User: How can a small protein cover a surface that mixes oily side chains with charged ones, without stranding those charges away from water? The target is a ubiquitin-conjugating enzyme E2 from Sordariomycetes, and the binder is an 85-residue minibinder.

Target sequence: MAVAQVPRNFKLLAELEKGEKGMGAGACSYGLEDPEDILMTHWTGTIWGPPHGNHENRIYELKMECGANYPKEPPVIHFVSQINLPGVSQTDGRVDPNYVGILRDWTRISAELSRNPRPKEDPLSLEAALIAIRKYMEEHKKLPQPPEGSKYPMYK

Starting binder: MSAKARLVAGAAEGAVKNGEASDETIMYFLFLWIDKGWTTKEGMKEYIEILKRKIERTKLSPNGTGEDLESFRQAIRILRSVIAS

Expert: It has to match both shape and polarity. A target helix presents nonpolar Phe10, Leu13 and Leu16 alongside polar Asn9 and acidic Glu17 and Glu20. Nearby target loops add Pro7, Glu36, Ile38 and Met40. The binder faces this surface with its first two helices and adjoining loops. All structures and outcomes here are computed predictions, not measurements.

User: What happens on changing phenylalanine 29 to glutamate, in the binder's second helix?

Expert: The modelled interface improves greatly, and this design becomes the baseline. Phe29 lies against the target's Val6, Pro7 and Phe10, and Glu29 keeps the latter two. Binder Thr25 also reaches target Pro7, while binder Tyr28 leaves target Met1. The position may suit a side chain with a nonpolar stem and a charged tip, though these contacts do not explain so large a gain.

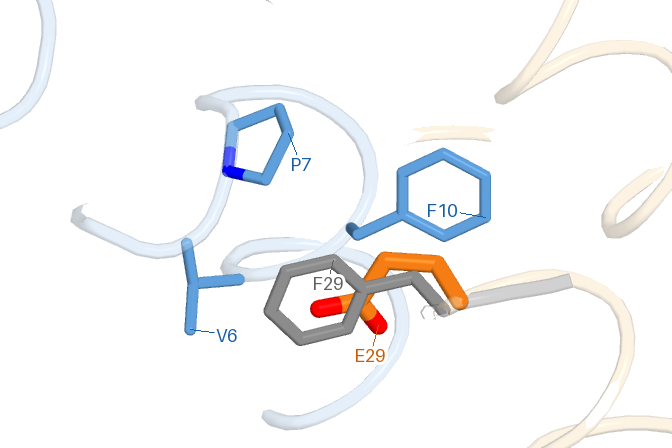
Phenylalanine 29 to glutamate, with the old side chain in gray, the new one in orange, and target Val6, Pro7 and Phe10 in blue. Dashes in these pictures mark polar contacts in a single prediction; some don't hold up in repeat predictions, and the text doesn't count them.

User: What about arginine 6 to asparagine, in the first helix?

Expert: That is predicted to be very harmful, so arginine stays. In the baseline, Arg6 only grazes target Glu36, and Asn6 has no stable partner. Elsewhere salt bridges form, but binder Glu20 loses its packing against target Pro7 and Arg8, and binder Trp33 leaves target Phe10. A long, positive side chain near the acidic loop may help position the whole binder.

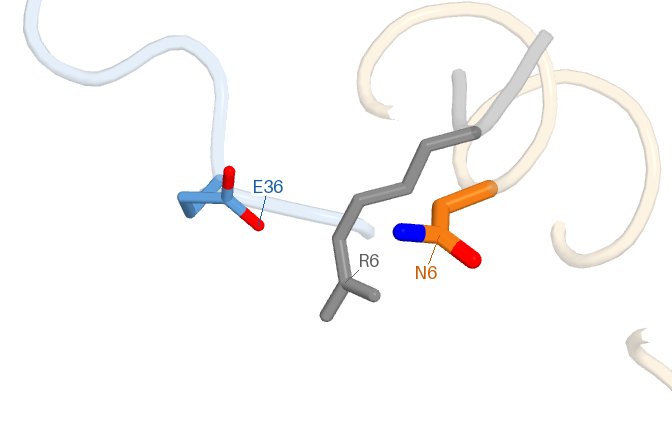
Arginine 6 to asparagine, with target Glu36.

User: And isoleucine 48 to valine, in the third helix?

Expert: The change is predicted to be harmless, but no better, and the baseline stands. Neither side chain holds a contact with the target, which probably makes one carbon dispensable. Binder Tyr28 and Glu29 pick up target Arg118, the latter through a salt bridge, with no evident benefit.

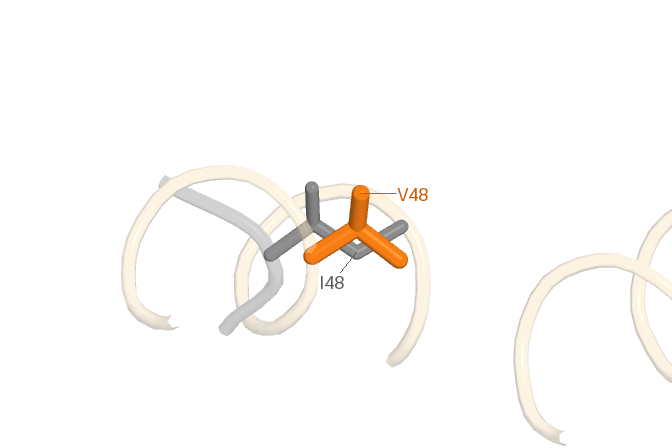
Isoleucine 48 to valine, with no target residue near enough to draw.

User: How does alanine 11 to leucine fare, in the first helix?

Expert: It is computed to be strongly unfavorable and is dropped. Ala11 rests against the target's Asn9 and Phe10, whereas the leucine design cannot be placed reliably on the target. A space that fits a methyl group plausibly has no room for leucine.

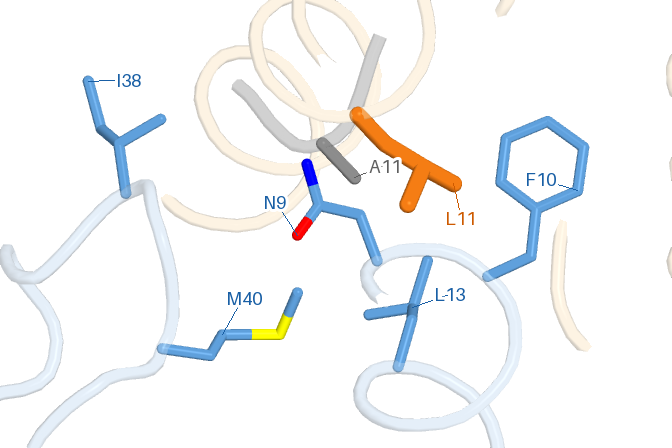
Alanine 11 to leucine, with target Asn9, Phe10, Leu13, Ile38 and Met40.

User: And alanine 15 to leucine, one turn along?

Expert: The modelled interface deteriorates sharply, so alanine is kept. Ala15 brushes the target's Pro7, Asn9 and Phe10, and with leucine no dependable arrangement emerges. Crowding is a reasonable guess, since light contact need not mean spare room.

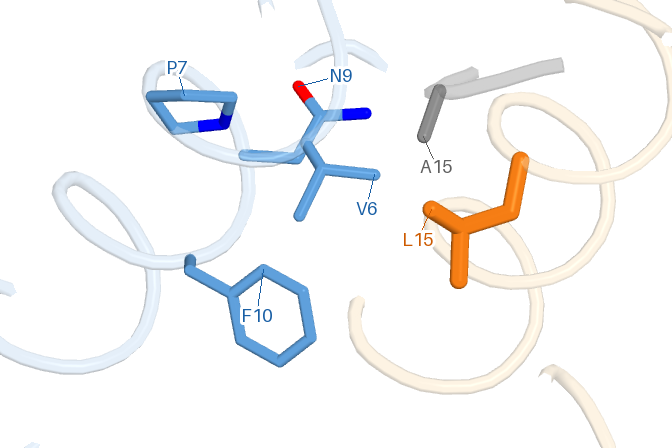
Alanine 15 to leucine, with target Val6, Pro7, Asn9 and Phe10.

User: What does glutamate 29 to isoleucine do?

Expert: It is predicted to be severely damaging, and Glu29 remains. Glutamate leans on target Pro7 and Phe10, while the isoleucine complex is too uncertain to read. Both phenylalanine and isoleucine fare far worse than glutamate, suggesting that polarity or negative charge matters more here than hydrophobic bulk.

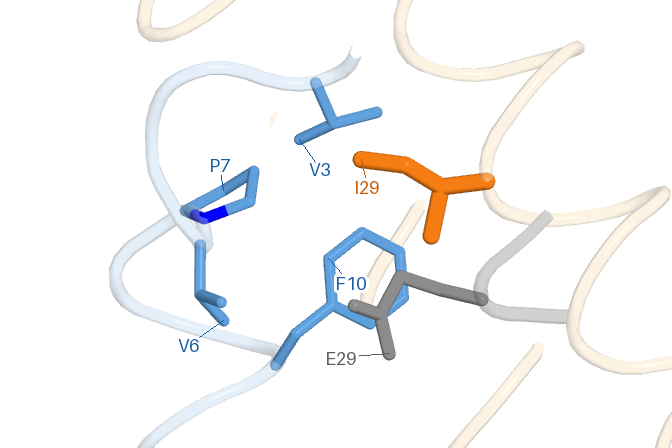
Glutamate 29 to isoleucine, with target Val3, Val6, Pro7 and Phe10.

User: What about alanine 12 to tyrosine, in the first helix?

Expert: This change is computed to be highly unfavorable and is not kept. Ala12 sits just within reach of target Phe10. Aromatic rings can stack, but the tyrosine design has no trustworthy placement, perhaps because the ring obstructs the target or the binder's own packing.

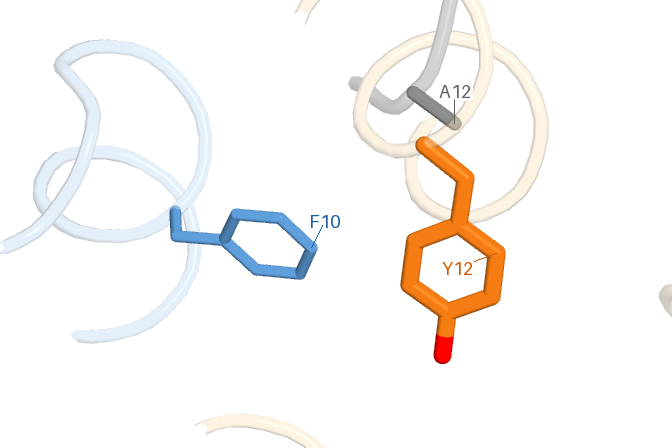
Alanine 12 to tyrosine, with target Phe10.

User: And alanine 11 to threonine?

Expert: Threonine is predicted to be very harmful, leaving the baseline unchanged. It touches target Asn9 and Phe10 as alanine does, and binder Asn18 even adds a hydrogen bond to that Asn9. The contacts do not account for the loss. Threonine branches next to the backbone, which may suit neither the helix nor such close packing.

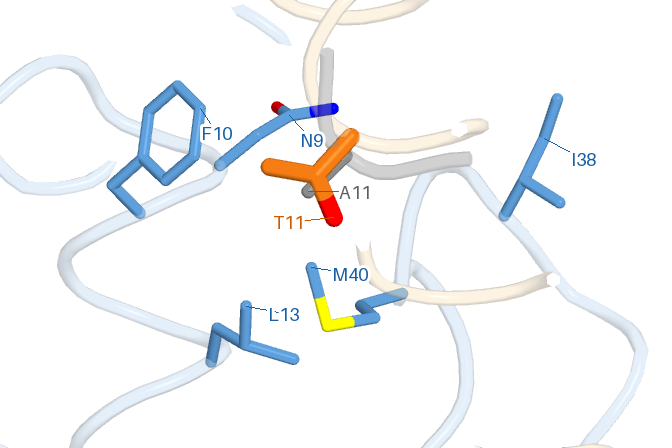
Alanine 11 to threonine, with target Asn9, Phe10, Leu13, Ile38 and Met40.

User: What follows from lysine 36 to tyrosine, in the second helix?

Expert: The modelled interface deteriorates greatly, so lysine stays. Lys36 lies along target Glu17 and forms a salt bridge with it, while neutral Tyr36 finds no lasting contact. Binder Ala11 and Trp33 both lose target Phe10, and Trp33 also loses target Ala14. Binder Lys4 now pairs with Glu17, and binder Tyr28 meets target Val3 and Arg118, without making up the difference. The original charge pair may keep the hydrophobic center seated.

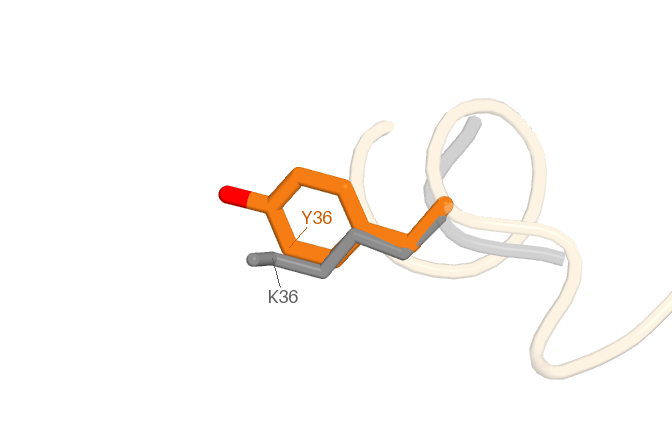
Lysine 36 to tyrosine, with the old binder overlaid on the new pose and no target residue near enough to draw.

User: How about glycine 14 to glutamine, in the first helix?

Expert: It is predicted to be advantageous, and this design becomes the baseline. Gly14 makes a backbone hydrogen bond to target Asn9, whereas Gln14 packs against that residue. Binder Ala3 and Ala15 settle onto target Pro35 and Pro7, respectively, although packing is lost between binder Glu20 and target Arg8 and between binder Thr25 and target Pro7. The gain may come from the added contact surface and from glutamine's greater preference for helices.

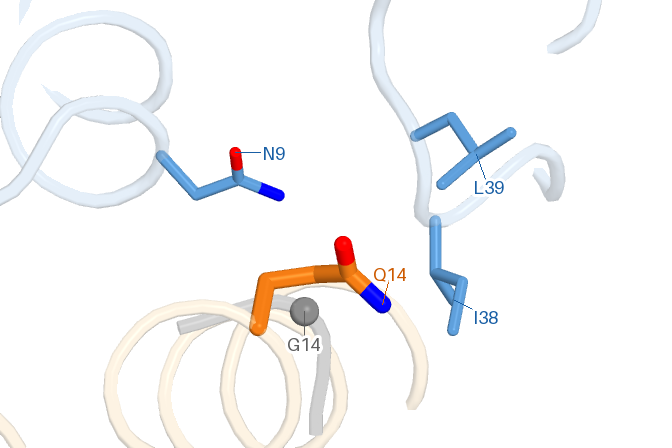
Glycine 14 to glutamine, with target Asn9, Ile38 and Leu39.

User: And leucine 30 to isoleucine, in the second helix?

Expert: The swap is predicted to be tolerated, with no gain to carry forward. Leu30 presses on target Phe10, which Ile30 only skims. Other binder residues surround that ring, including Ile26 and Trp33, and probably cushion the looser fit.

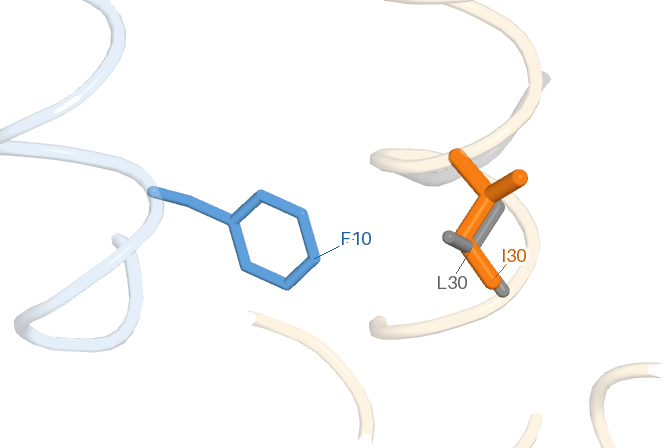
Leucine 30 to isoleucine, with target Phe10.

User: What about leucine 7 to valine, in the first helix?

Expert: That is computed to be unfavorable, and leucine is retained. Leu7 spans the target's Leu13, Leu32 and Met40, but the shorter valine misses Leu32. Binder Arg6 also stops packing against target Glu36, while binder Gln14 gains target Leu39. This hydrophobic patch seems to need leucine's reach.

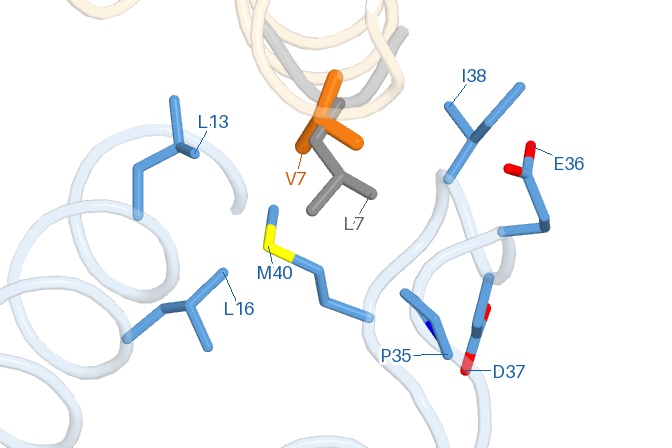
Leucine 7 to valine, with target residues including Leu13, Leu16, Ile38 and Met40.

User: How does arginine 6 to lysine compare?

Expert: The modelled interface is essentially unchanged, so the baseline keeps arginine. In this baseline, Arg6 packs against target Glu36 and Ile38 and forms a salt bridge with Glu36. Lysine preserves the bridge and the Ile38 contact. Set beside the asparagine result, this suggests that length and positive charge are what count.

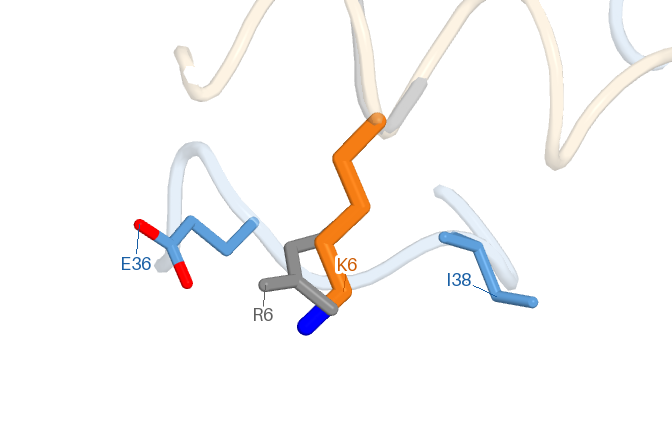
Arginine 6 to lysine, with target Glu36 and Ile38.

User: And alanine 11 to asparagine?

Expert: Asparagine is predicted to be highly damaging and is discarded. It keeps target Asn9 and hydrogen-bonds to the backbone of target Ile38, but gives up Phe10. Binder Ala3, Arg6 and Glu20 also lose their packing against target Pro35, Glu36 and Pro7, respectively. With leucine, threonine and asparagine all far behind alanine, size is the likeliest common cause.

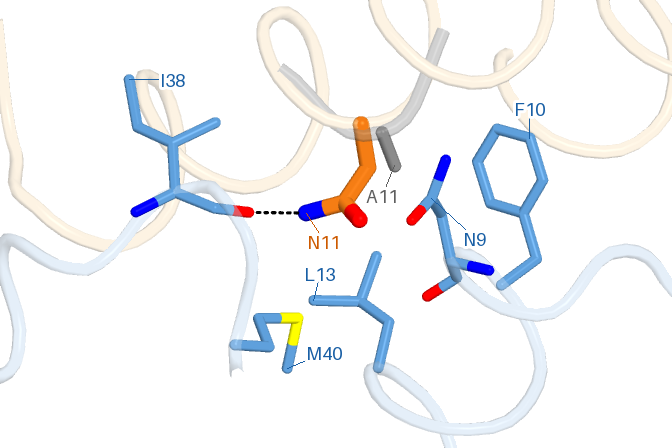
Alanine 11 to asparagine, with target Asn9, Phe10, Leu13, Ile38 and Met40.

User: What about glutamate 20 to aspartate, in the loop after the binder's first helix?

Expert: It is predicted to be harmless but brings no advantage, so glutamate stays. Binder Glu20 touches target Pro7 and hydrogen-bonds to the backbone of target Arg8. The shorter aspartate keeps Pro7 and loses the bond, while binder Thr25 regains Pro7. Either that bond contributes little or the added packing offsets it.

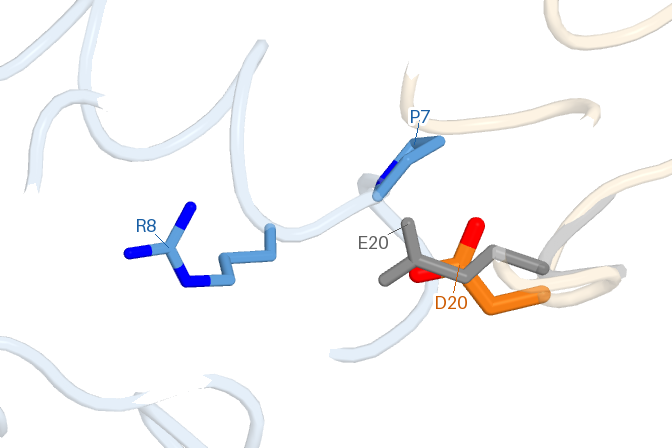
Glutamate 20 to aspartate, with target Pro7 and Arg8.

User: Which design comes out best overall?

Expert: The one combining phenylalanine 29 to glutamate with glycine 14 to glutamine. Its modelled interface improves greatly on the start and is predicted with confidence.

Its sequence: MSAKARLVAGAAEQAVKNGEASDETIMYELFLWIDKGWTTKEGMKEYIEILKRKIERTKLSPNGTGEDLESFRQAIRILRSVIAS

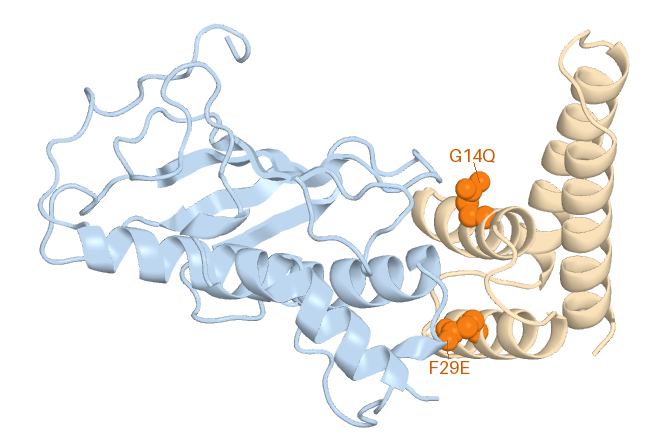
The whole final complex, with the target in pale blue, the binder in pale orange, and the binder's Gln14 and Glu29 side chains as orange spheres.

User: So what does this target want from a binder?

Expert: The predictions favor a close-fitting hydrophobic center bordered by complementary charges. Binder Leu7 reaches target Leu13, Leu32 and Met40, and does better than valine. Binder Ile26, Leu30 and Trp33 gather around target Phe10, while binder Val8 and Trp38 cover target Leu13. Of those five, only Leu30 is varied, and it accepts isoleucine.

At the border, the predictions favor long, positive binder side chains: arginine or lysine at 6 for target Glu36, and lysine at 36 for target Glu17. Binder Lys4 likewise pairs with target Glu20. They also prefer glutamine to glycine at 14, against target Asn9, and glutamate at 29, beside target Phe10. Binder positions 20 and 48 tolerate conservative changes.

The changes to avoid, by these predictions, are bulky hydrophobic residues at 29, loss of the positive charge at 6 or 36, and larger replacements for the alanines at 11, 12 and 15, where the first helix appears to need small side chains to lie close to the target.